# Editing a minibinder against the flagellar chaperone FliS

The target is the flagellar secretion chaperone FliS, from Pseudomonadota.

Target sequence: MFGMMTNPRAAYETVEVNVRAEVAEPHQLILMLYEGALQSIAKALLQLESHDMGGMSQSLNRAIDIIAMGLKASLDYKSGADLAESLSALYDYMCERLQAANIKGDRASIQEVEALLRELHSAWAEIANDPAVVSKSRNAA

Starting binder sequence: MDYAARFFGSFQYEFLRYLAERVEKGDKKAIKALVRILRVILRADKKHGFYSPKVEEYFEELEKKLE

Backbone model:
């Protein structure tokens, strides 16, 4: 169960992000979400190293919320695109691994998700710096 | 009003669809971008036991166009 759907405070935080999203380009939103998830994961790894299991749990749950409620939710596909389904399944896998790591304190599972997110973030960041991508966003506005 | 769904709801889908449309027009920058994303997905699929043969076929087709 995602915290955003069961917590009014989480809904409020989503409203603040949504206000900023009204002026942000789609590729910027993607990068913001990846960077936020990676920051939460980095914090979870430090907390695990310090044996702060409660803090680790909070940081992992934050990353899960960003992946599920931000990244996966932005894959609302209507034409049955196989790529969107594959990426959605990858986000589900990431959330499953982080949930398992939260239960077991498993560093390797957290690091696995970190590596996947970093590779995807790098690909998205390179695309976001492409002039053709930026010009499409301005026209769609 | 559910404006979160309005502004976040499909932006990755819209962007991926935009890239696919440019691939159909032969835009090599779009092809390179999709190849990068597909490579990450397929590596993860193979490593972790969830696999999409349609995505792999598309990746191989695009990779060939870059050579």
């Amino acid at each position: 169960m995602f915290g955003m759907m069961t917590n009014p405070r989480a809904a409020y935080e989503t409203v603040e992000v949504n206000v900023r999203a009204e002026v942000a380009e789609p590729h910027q939103l993607i990068l913001m979400l990846y960077e936020g998830a990676l920051q939460s994961i980095a914090k979870a790894l430090l907390q695990l190293e310090s044996h702060d299991m409660g803090g680790m749990s909070q940081s992992l749950n934050r990353a899960i919320d960003i992946i599920a409620m931000g990244l996966k939710a932005s894959l609302d596909y209507k034409s049955g695109a196989d790529l969107a389904e594959s990426l959605s399944a990858l986000y589900d896998y990431m959330c499953e691994r982080l949930q398992a790591a939260n239960i077991k304190g498993d560093r390797a599972s957290i690091q696995e998700v970190e590596a996947l997110l970093r590779e995807l973030h790098s690909a998205w960041a390179e695309i976001a710096n492409d002039p053709a991508v930026v010009s499409k966003s301005r026209n769609a506005a | 009003m559910d404006y979160a769904a309005r502004f976040f709801g499909s932006f990755q889908y819209e962007f991926l669809r935009y890239l696919a449309e440019r691939v159909e027009k032969g835009d090599k920058k779009a092809i390179k971008a999709l190849v990068r994303i597909l490579r990450v997905i397929l590596r993860a699929d193979k490593k972790h036991g969830f696999y999409s043969p349609k995505v792999e076929e598309y990746f191989e087709e695009l990779e060939k166009k870059l050579e």

All structures and outcomes here are computed predictions, and none has been tested by experiment.

## Round 1

The binder's Tyr3, in its first helix, rests on the target's Asn18, and its Val40, in the third helix, rests on Glu119 and Leu120. Would changing tyrosine 3 to aspartate and valine 40 to leucine tighten or loosen the predicted grip?

Result: Loosen it, so the starting design remains the incumbent, the best so far. The variant has no reliable docked position. Leucine may be too long for this spot, or the lost aromatic ring may matter.

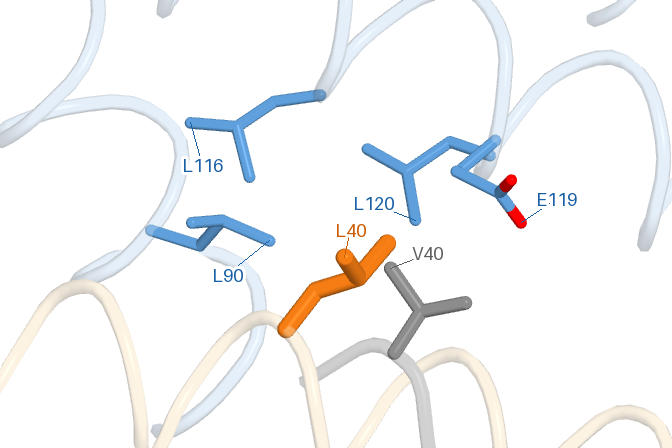
Valine 40 to leucine, with the old side chain gray, the new one orange, and target residues Leu90, Leu116, Glu119 and Leu120 blue. In every panel, a dashed line is a polar contact in that particular model; the description keeps to bonds found in a majority of the models.

## Round 2

The binder's Phe7 lies against the target's Glu22. Its Arg36 touches Ala123, hydrogen-bonds to Ser122 and forms a salt bridge with Glu126. What is the expected binding outcome of phenylalanine 7 to serine with arginine 36 to lysine?

Result: Probably improved binding, and both edits enter the incumbent. Ser7 makes no lasting contact, while Lys36 keeps Ala123 and the salt bridge. These contacts do not explain the gain, but they suggest the ring is dispensable and either positive side chain suits Glu126.

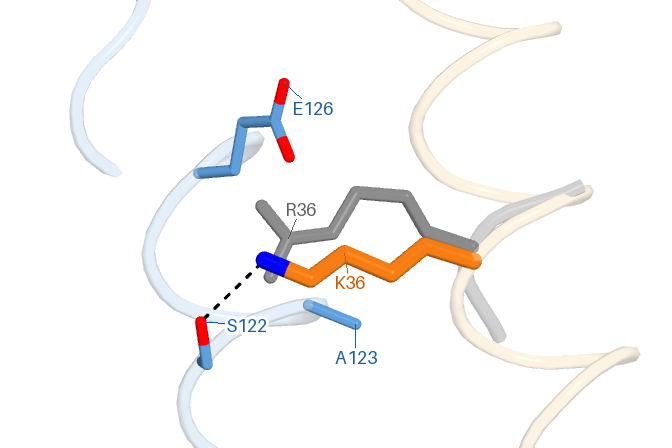
Arginine 36 to lysine, with target Ser122, Ala123 and Glu126.

## Round 3

The binder's Val40 sits on the target's Glu119 and Leu120, and Lys54, in its fourth helix, touches Asp82. If valine 40 to tryptophan and lysine 54 to leucine were the only differences from the incumbent, would predicted binding stay the same?

Result: No, it would fall sharply, and both are dropped. No dependable binding arrangement emerges. Both enlargements of Val40 accompany this problem, hinting at limited room, though removing a positive charge beside Asp82 could also hurt.

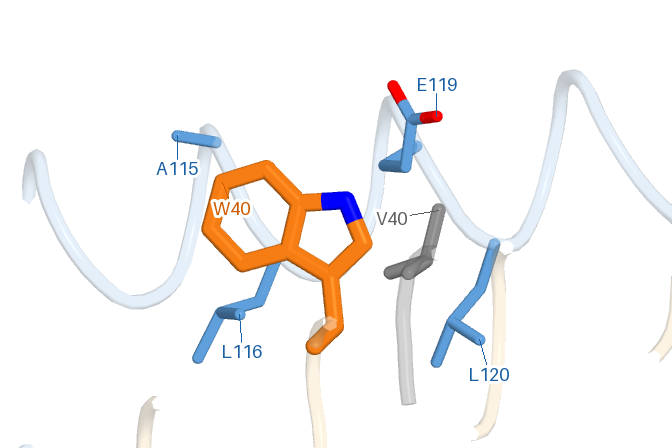
Valine 40 to tryptophan, with target Ala115, Leu116, Glu119 and Leu120.

## Round 4

Ala33, in the binder's third helix, touches the target's Ile127. How does alanine 33 to valine stack up against the incumbent on predicted binding?

Result: Ahead of it, and Val33 is carried forward. It keeps Ile127 and also reaches the target's Ala123 and Glu126, while the binder's Arg22 gains a salt bridge to Asp130. The small branched side chain probably fills space that alanine leaves empty.

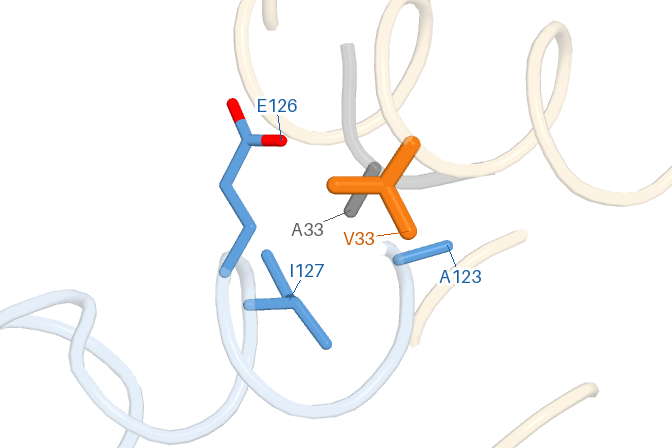
Alanine 33 to valine, with target Ala123, Glu126 and Ile127.

## Round 5

Further along that helix, the binder's Ala44 only grazes the target's Leu90 and Leu116. Should alanine 44 to phenylalanine be considered a predicted gain of binding?

Result: No, it is predicted to lose binding, and alanine stays. Phe44 does settle against the target's Leu90 and Tyr93, so the added contact does not pay off. The ring may be too bulky for the helix to seat comfortably.

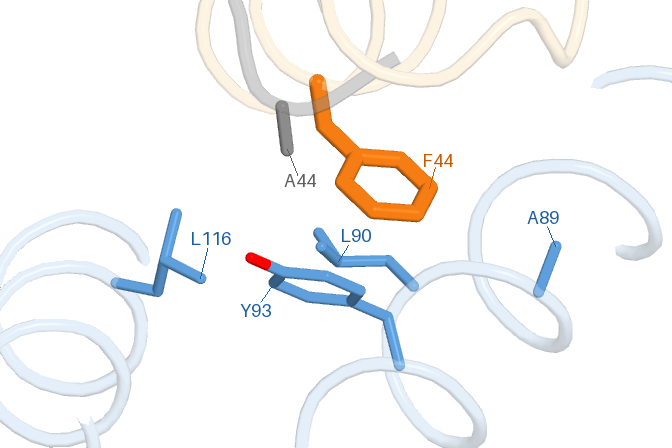
Alanine 44 to phenylalanine, with target Ala89, Leu90, Tyr93 and Leu116.

## Round 6

Tyr13, in the binder's second helix, shares a backbone hydrogen bond with the target's Ser74 and touches Leu75, Ala81 and Ala84. The binder's Ala44 skims Leu90 and Leu116. What is the call on tyrosine 13 to methionine with alanine 44 to phenylalanine: keep, cut or indifferent?

Result: Indifferent; predicted binding is flat, and the incumbent stands. Met13 keeps the backbone bond and trades the target's Ala81 for Asp76, while Phe44 meets Ala89, Leu90 and Tyr93. The binder's Arg17 gains bonds to Asp76 and Ser79. Since Phe44 alone does worse, methionine may be offsetting its cost.

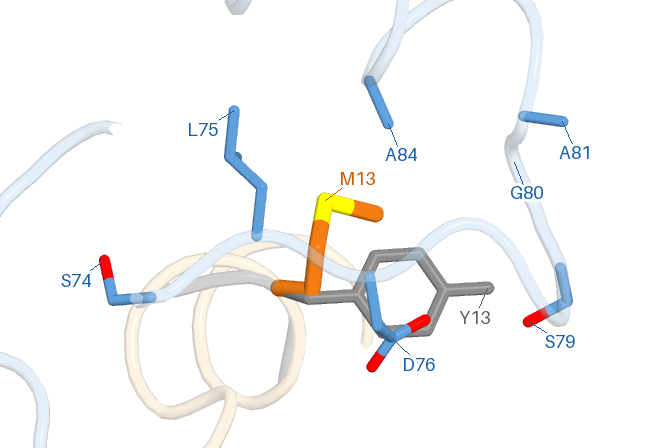
Tyrosine 13 to methionine, with target residues including Ser74, Leu75, Asp76 and Ala84.

## Round 7

The binder's His48 touches and hydrogen-bonds to the target's Tyr93, a helical turn beyond Ala44 and its faint contact with Leu90 and Leu116. Would alanine 44 to phenylalanine with histidine 48 to tyrosine tighten or loosen the modelled grip?

Result: Loosen it greatly, and neither is kept. Tyr48 hydrogen-bonds to the target's Glu96, and both new rings lean on Tyr93. The binder's Phe50 loses its contact with Ala89. Neighboring bulky rings may be competing for the same surface.

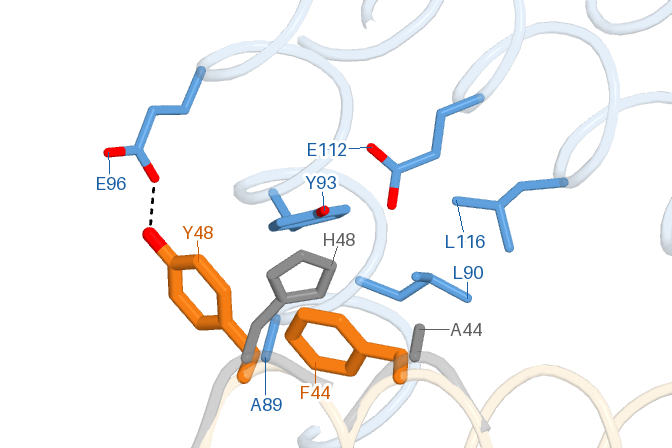
Histidine 48 to tyrosine and alanine 44 to phenylalanine, with target residues including Leu90, Tyr93 and Glu96.

## Round 8

Leu19, in the binder's second helix, rests on the target's Ile127. What is the expected binding outcome of leucine 19 to phenylalanine?

Result: Probably much diminished binding, so leucine stays. The variant cannot be placed on the target with confidence. A rigid ring may not fit here, or may disturb the binder's own packing.

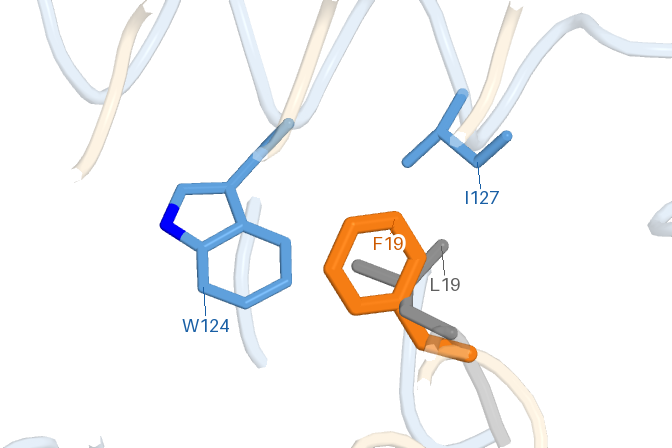
Leucine 19 to phenylalanine, laid onto the earlier design's pose, with target Trp124 and Ile127.

## Round 9

The binder's Tyr13 bonds to the target's Ser74 backbone and touches Leu75, Ala81 and Ala84. Its Phe15 spans His27, Ile30, Trp124, Ile127 and Val133. With only tyrosine 13 to phenylalanine and phenylalanine 15 to methionine, would predicted binding stay the same?

Result: Yes, about the same, and neither is adopted. Phe13 keeps all but Ala81, suggesting the hydroxyl matters little. Met15 covers a smaller patch, the target's Pro26, Ile30 and Trp124, where a flexible hydrophobic chain apparently suffices.

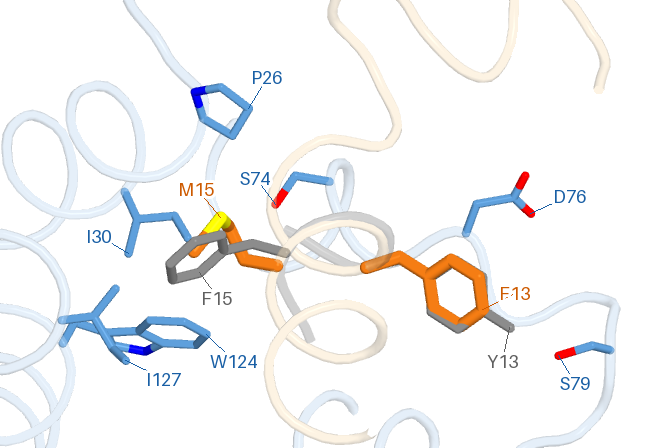
Tyrosine 13 to phenylalanine and phenylalanine 15 to methionine, with target residues including Pro26, Ile30, Ser74 and Trp124.

## Round 10

Ser10, in the loop before the binder's second helix, brushes the target's Ser74 and Asp76. How does serine 10 to glycine compare with the incumbent on predicted binding?

Result: Roughly level, and serine stays. Gly10 is just as loosely engaged, although the binder's Gly9 gains a backbone hydrogen bond with the target's Asp76. The serine side chain seems to contribute little in this design.

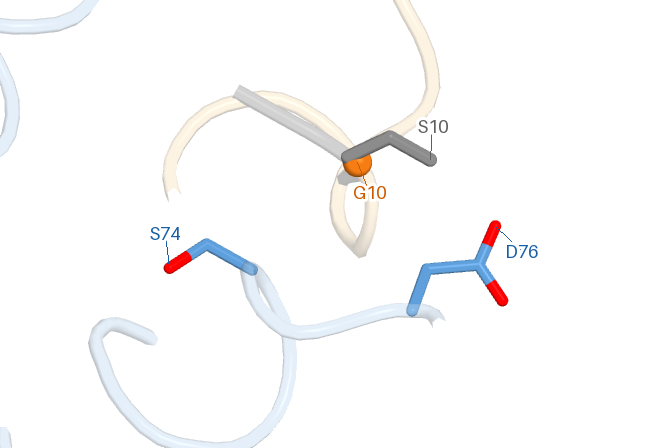
Serine 10 to glycine, with target Ser74 and Asp76.

## Round 11

The binder's Phe11 nestles among the target's Pro26, Leu29, Ile30, Leu33 and Ser74, while Ala44 hardly reaches Leu90 and Leu116. Does phenylalanine 11 to glutamine with alanine 44 to isoleucine count as a predicted gain of binding?

Result: No, the predicted loss is large, and both are discarded. Ile44 reaches the target's Leu90, Tyr93 and Leu116, but Gln11 holds only Pro26 and Leu29. The binder's Gln12 also loses hydrogen bonds to Leu71 and Ser74. A polar amide probably suits this greasy pocket poorly, though Ile44 may share the blame.

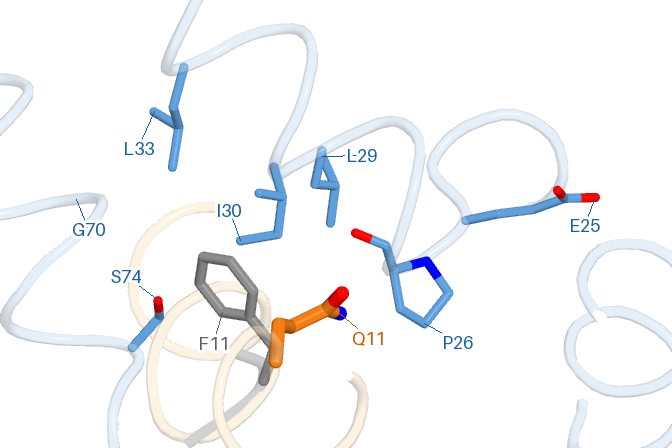
Phenylalanine 11 to glutamine, with target residues including Pro26, Leu29, Ile30 and Leu33.

## Round 12

The binder's Phe11 still occupies the pocket of target Pro26, Leu29, Ile30, Leu33 and Ser74. Is phenylalanine 11 to tyrosine a keep, a cut or a matter of indifference?

Result: Cut; predicted binding worsens. Tyr11 retains the target's Pro26 and Ile30 and makes a backbone hydrogen bond with Ser74, but loses Leu29 and Leu33. The added hydroxyl likely keeps the ring from settling against those leucines.

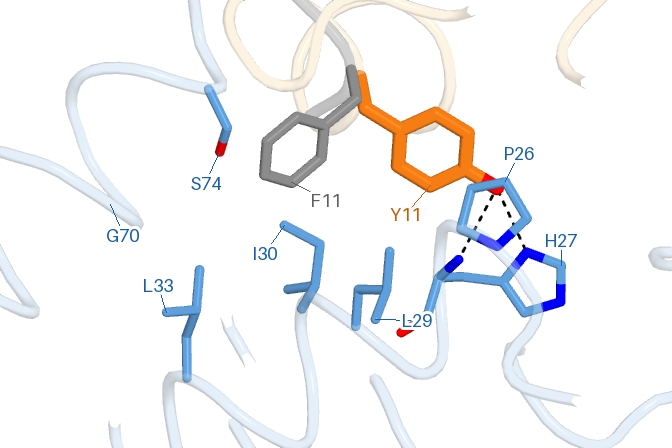
Phenylalanine 11 to tyrosine, with target residues including Pro26, Leu29, Ile30, Leu33 and Ser74.

## Round 13

In the binder's third helix, Lys32 forms a salt bridge with the target's Glu126, and Leu34 lightly touches Leu83. Would lysine 32 to serine with leucine 34 to alanine tighten or loosen the predicted grip?

Result: Loosen it, so the incumbent holds. Ser32 scarcely reaches the target's Glu126, Ala34 has no stable contact, and the binder's Gln12 loses hydrogen bonds to Leu71 and Ser74. Either the missing charge or weaker hydrophobic support could be responsible.

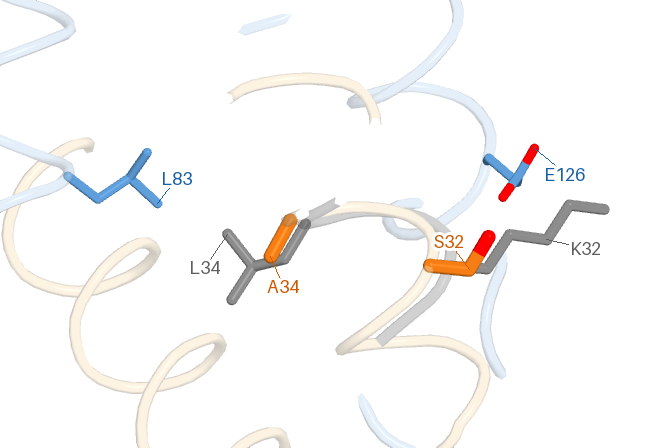
Lysine 32 to serine and leucine 34 to alanine, with target Leu83 and Glu126.

## Round 14

Val23, in the binder's second helix, has no regular contact with the target, while His48 touches and hydrogen-bonds to the target's Tyr93. What binding outcome is expected from valine 23 to alanine with histidine 48 to tyrosine?

Result: Probably improved binding, and both join the incumbent. Ala23 stays off the target. Tyr48 lies against the target's Tyr93 and Glu112 and hydrogen-bonds to the glutamate. With alanine at position 44, unlike in round 7, the tyrosine may have room to settle, although Ala23 could also contribute.

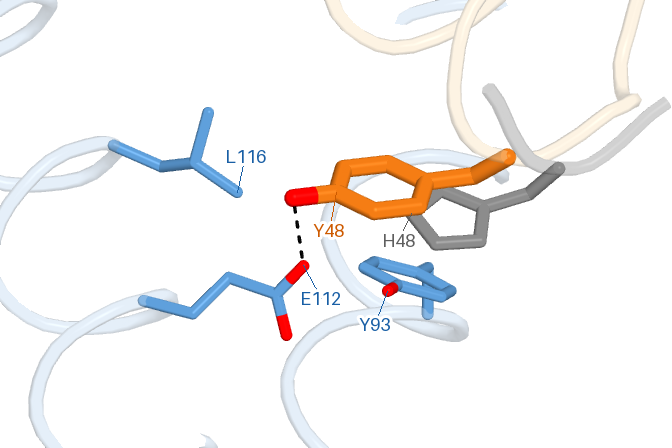
Histidine 48 to tyrosine, with target Tyr93, Glu112 and Leu116.

## Round 15

The binder's Phe15 now touches the target's Pro26, His27, Ile30, Trp124, Ile127 and Val133, and its Lys29 touches Asp130. If phenylalanine 15 to leucine and lysine 29 to methionine were the only changes, would predicted binding stay the same?

Result: Yes, roughly, and neither is carried forward. Leu15 gives up the target's Ile30 and Val133, while Met29 keeps Asp130 and adds Ile127. Position 15 again seems to tolerate a nonaromatic hydrophobic residue, though the partner edit could mask a cost.

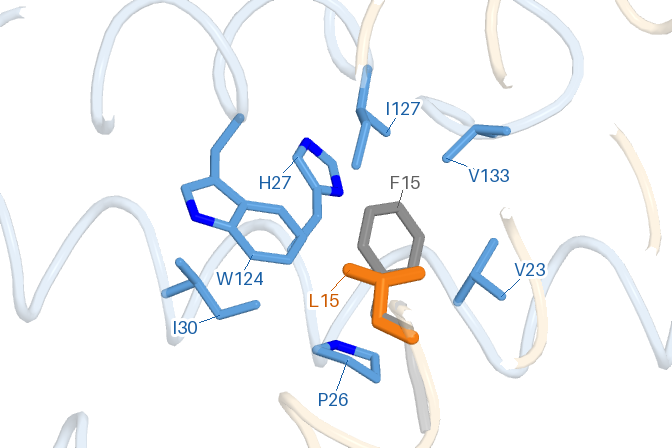
Phenylalanine 15 to leucine, with target residues including Pro26, His27, Trp124 and Ile127.

## Round 16

The binder's Ser10 now hydrogen-bonds to the target's Asp76 backbone. Its Gln12 sits among Ile30, Leu75 and Trp124, hydrogen-bonding to Ser74, Tyr91 and the Leu71 backbone. How does serine 10 to histidine with glutamine 12 to phenylalanine stack up on predicted binding?

Result: Far behind the incumbent, and both are dropped. His10 still bonds to the target's Asp76. Phe12 adds packing against Leu71 and Leu87 but keeps only its backbone hydrogen bond with Ser74. Stranding the pocket's polar groups is the likely cost, though His10 is not tested alone.

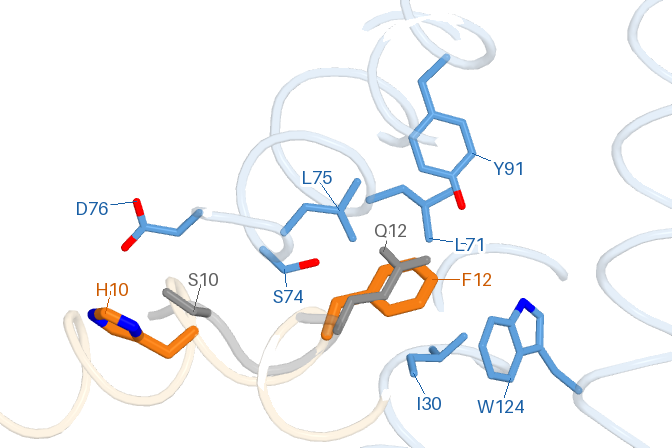
Glutamine 12 to phenylalanine and serine 10 to histidine, with target residues including Leu71, Ser74, Asp76 and Tyr91.

## Round 17

The binder's Met1 makes no persistent target contact. Its Phe11 fills the target's pocket of Pro26, Leu29, Ile30 and Leu33 and shares a backbone hydrogen bond with Ser74. Should methionine 1 to asparagine with phenylalanine 11 to proline be considered a predicted gain?

Result: No, predicted binding falls, and neither is kept. Asn1 stays off the target. Pro11 touches only the target's Pro26 and Ser74, without the backbone bond. Proline has no amide hydrogen to donate and is probably too short to fill the pocket.

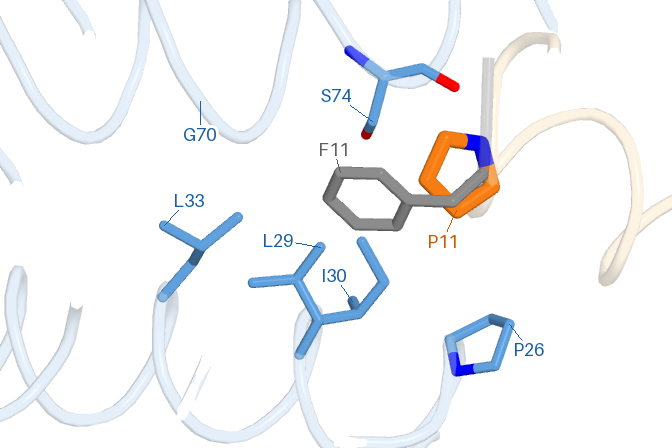
Phenylalanine 11 to proline, with target residues including Pro26, Leu29, Ile30, Leu33 and Ser74.

## What does FliS want from a binder?

The best design is the incumbent from round 14, carrying Ser7, Ala23, Val33, Lys36 and Tyr48. Its interface is modelled confidently, and it is predicted to bind far better than the start.

Final binder sequence: MDYAARSFGSFQYEFLRYLAERAEKGDKKAIKVLVKILRVILRADKKYGFYSPKVEEYFEELEKKLE

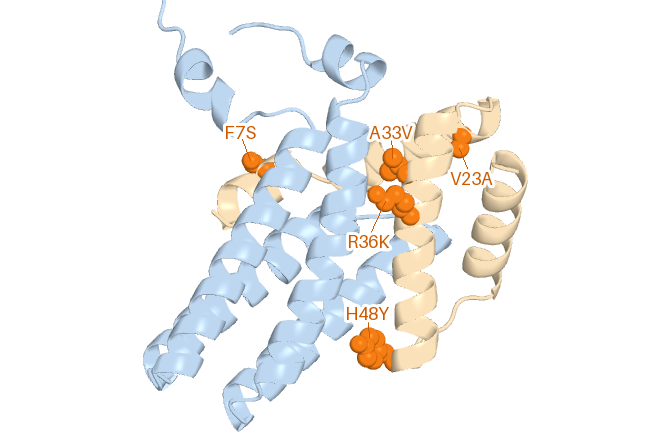
The final complex, with the target pale blue, the binder pale orange and side chains that differ from the start as orange spheres.

On the binder's second helix, the predictions favor Phe11 in the target's hydrophobic pocket around Leu29 and Leu33, and Gln12 for hydrogen bonds to Leu71, Ser74 and Tyr91. Binder positions 13 and 15 appear to accept several hydrophobic side chains, while position 19 prefers leucine to phenylalanine.

On the third helix, they favor compact residues: Val33 against the target's Ile127, Val40 against Leu120, and alanine at 44. Tyr48 suits the target's Tyr93 and Glu112 in the design that keeps that alanine. The binder's positive Arg22, Lys36 and Arg43 complement the target's Asp130, Glu126 and Glu119, respectively.

The predictions argue against polar groups or proline at binder position 11 and extra bulk at 19 or 44. On evidence from paired edits only, they also discourage enlarging Val40, trading Gln12 for a ring, trimming Lys32 and Leu34 together, and combining Phe44 with Tyr48.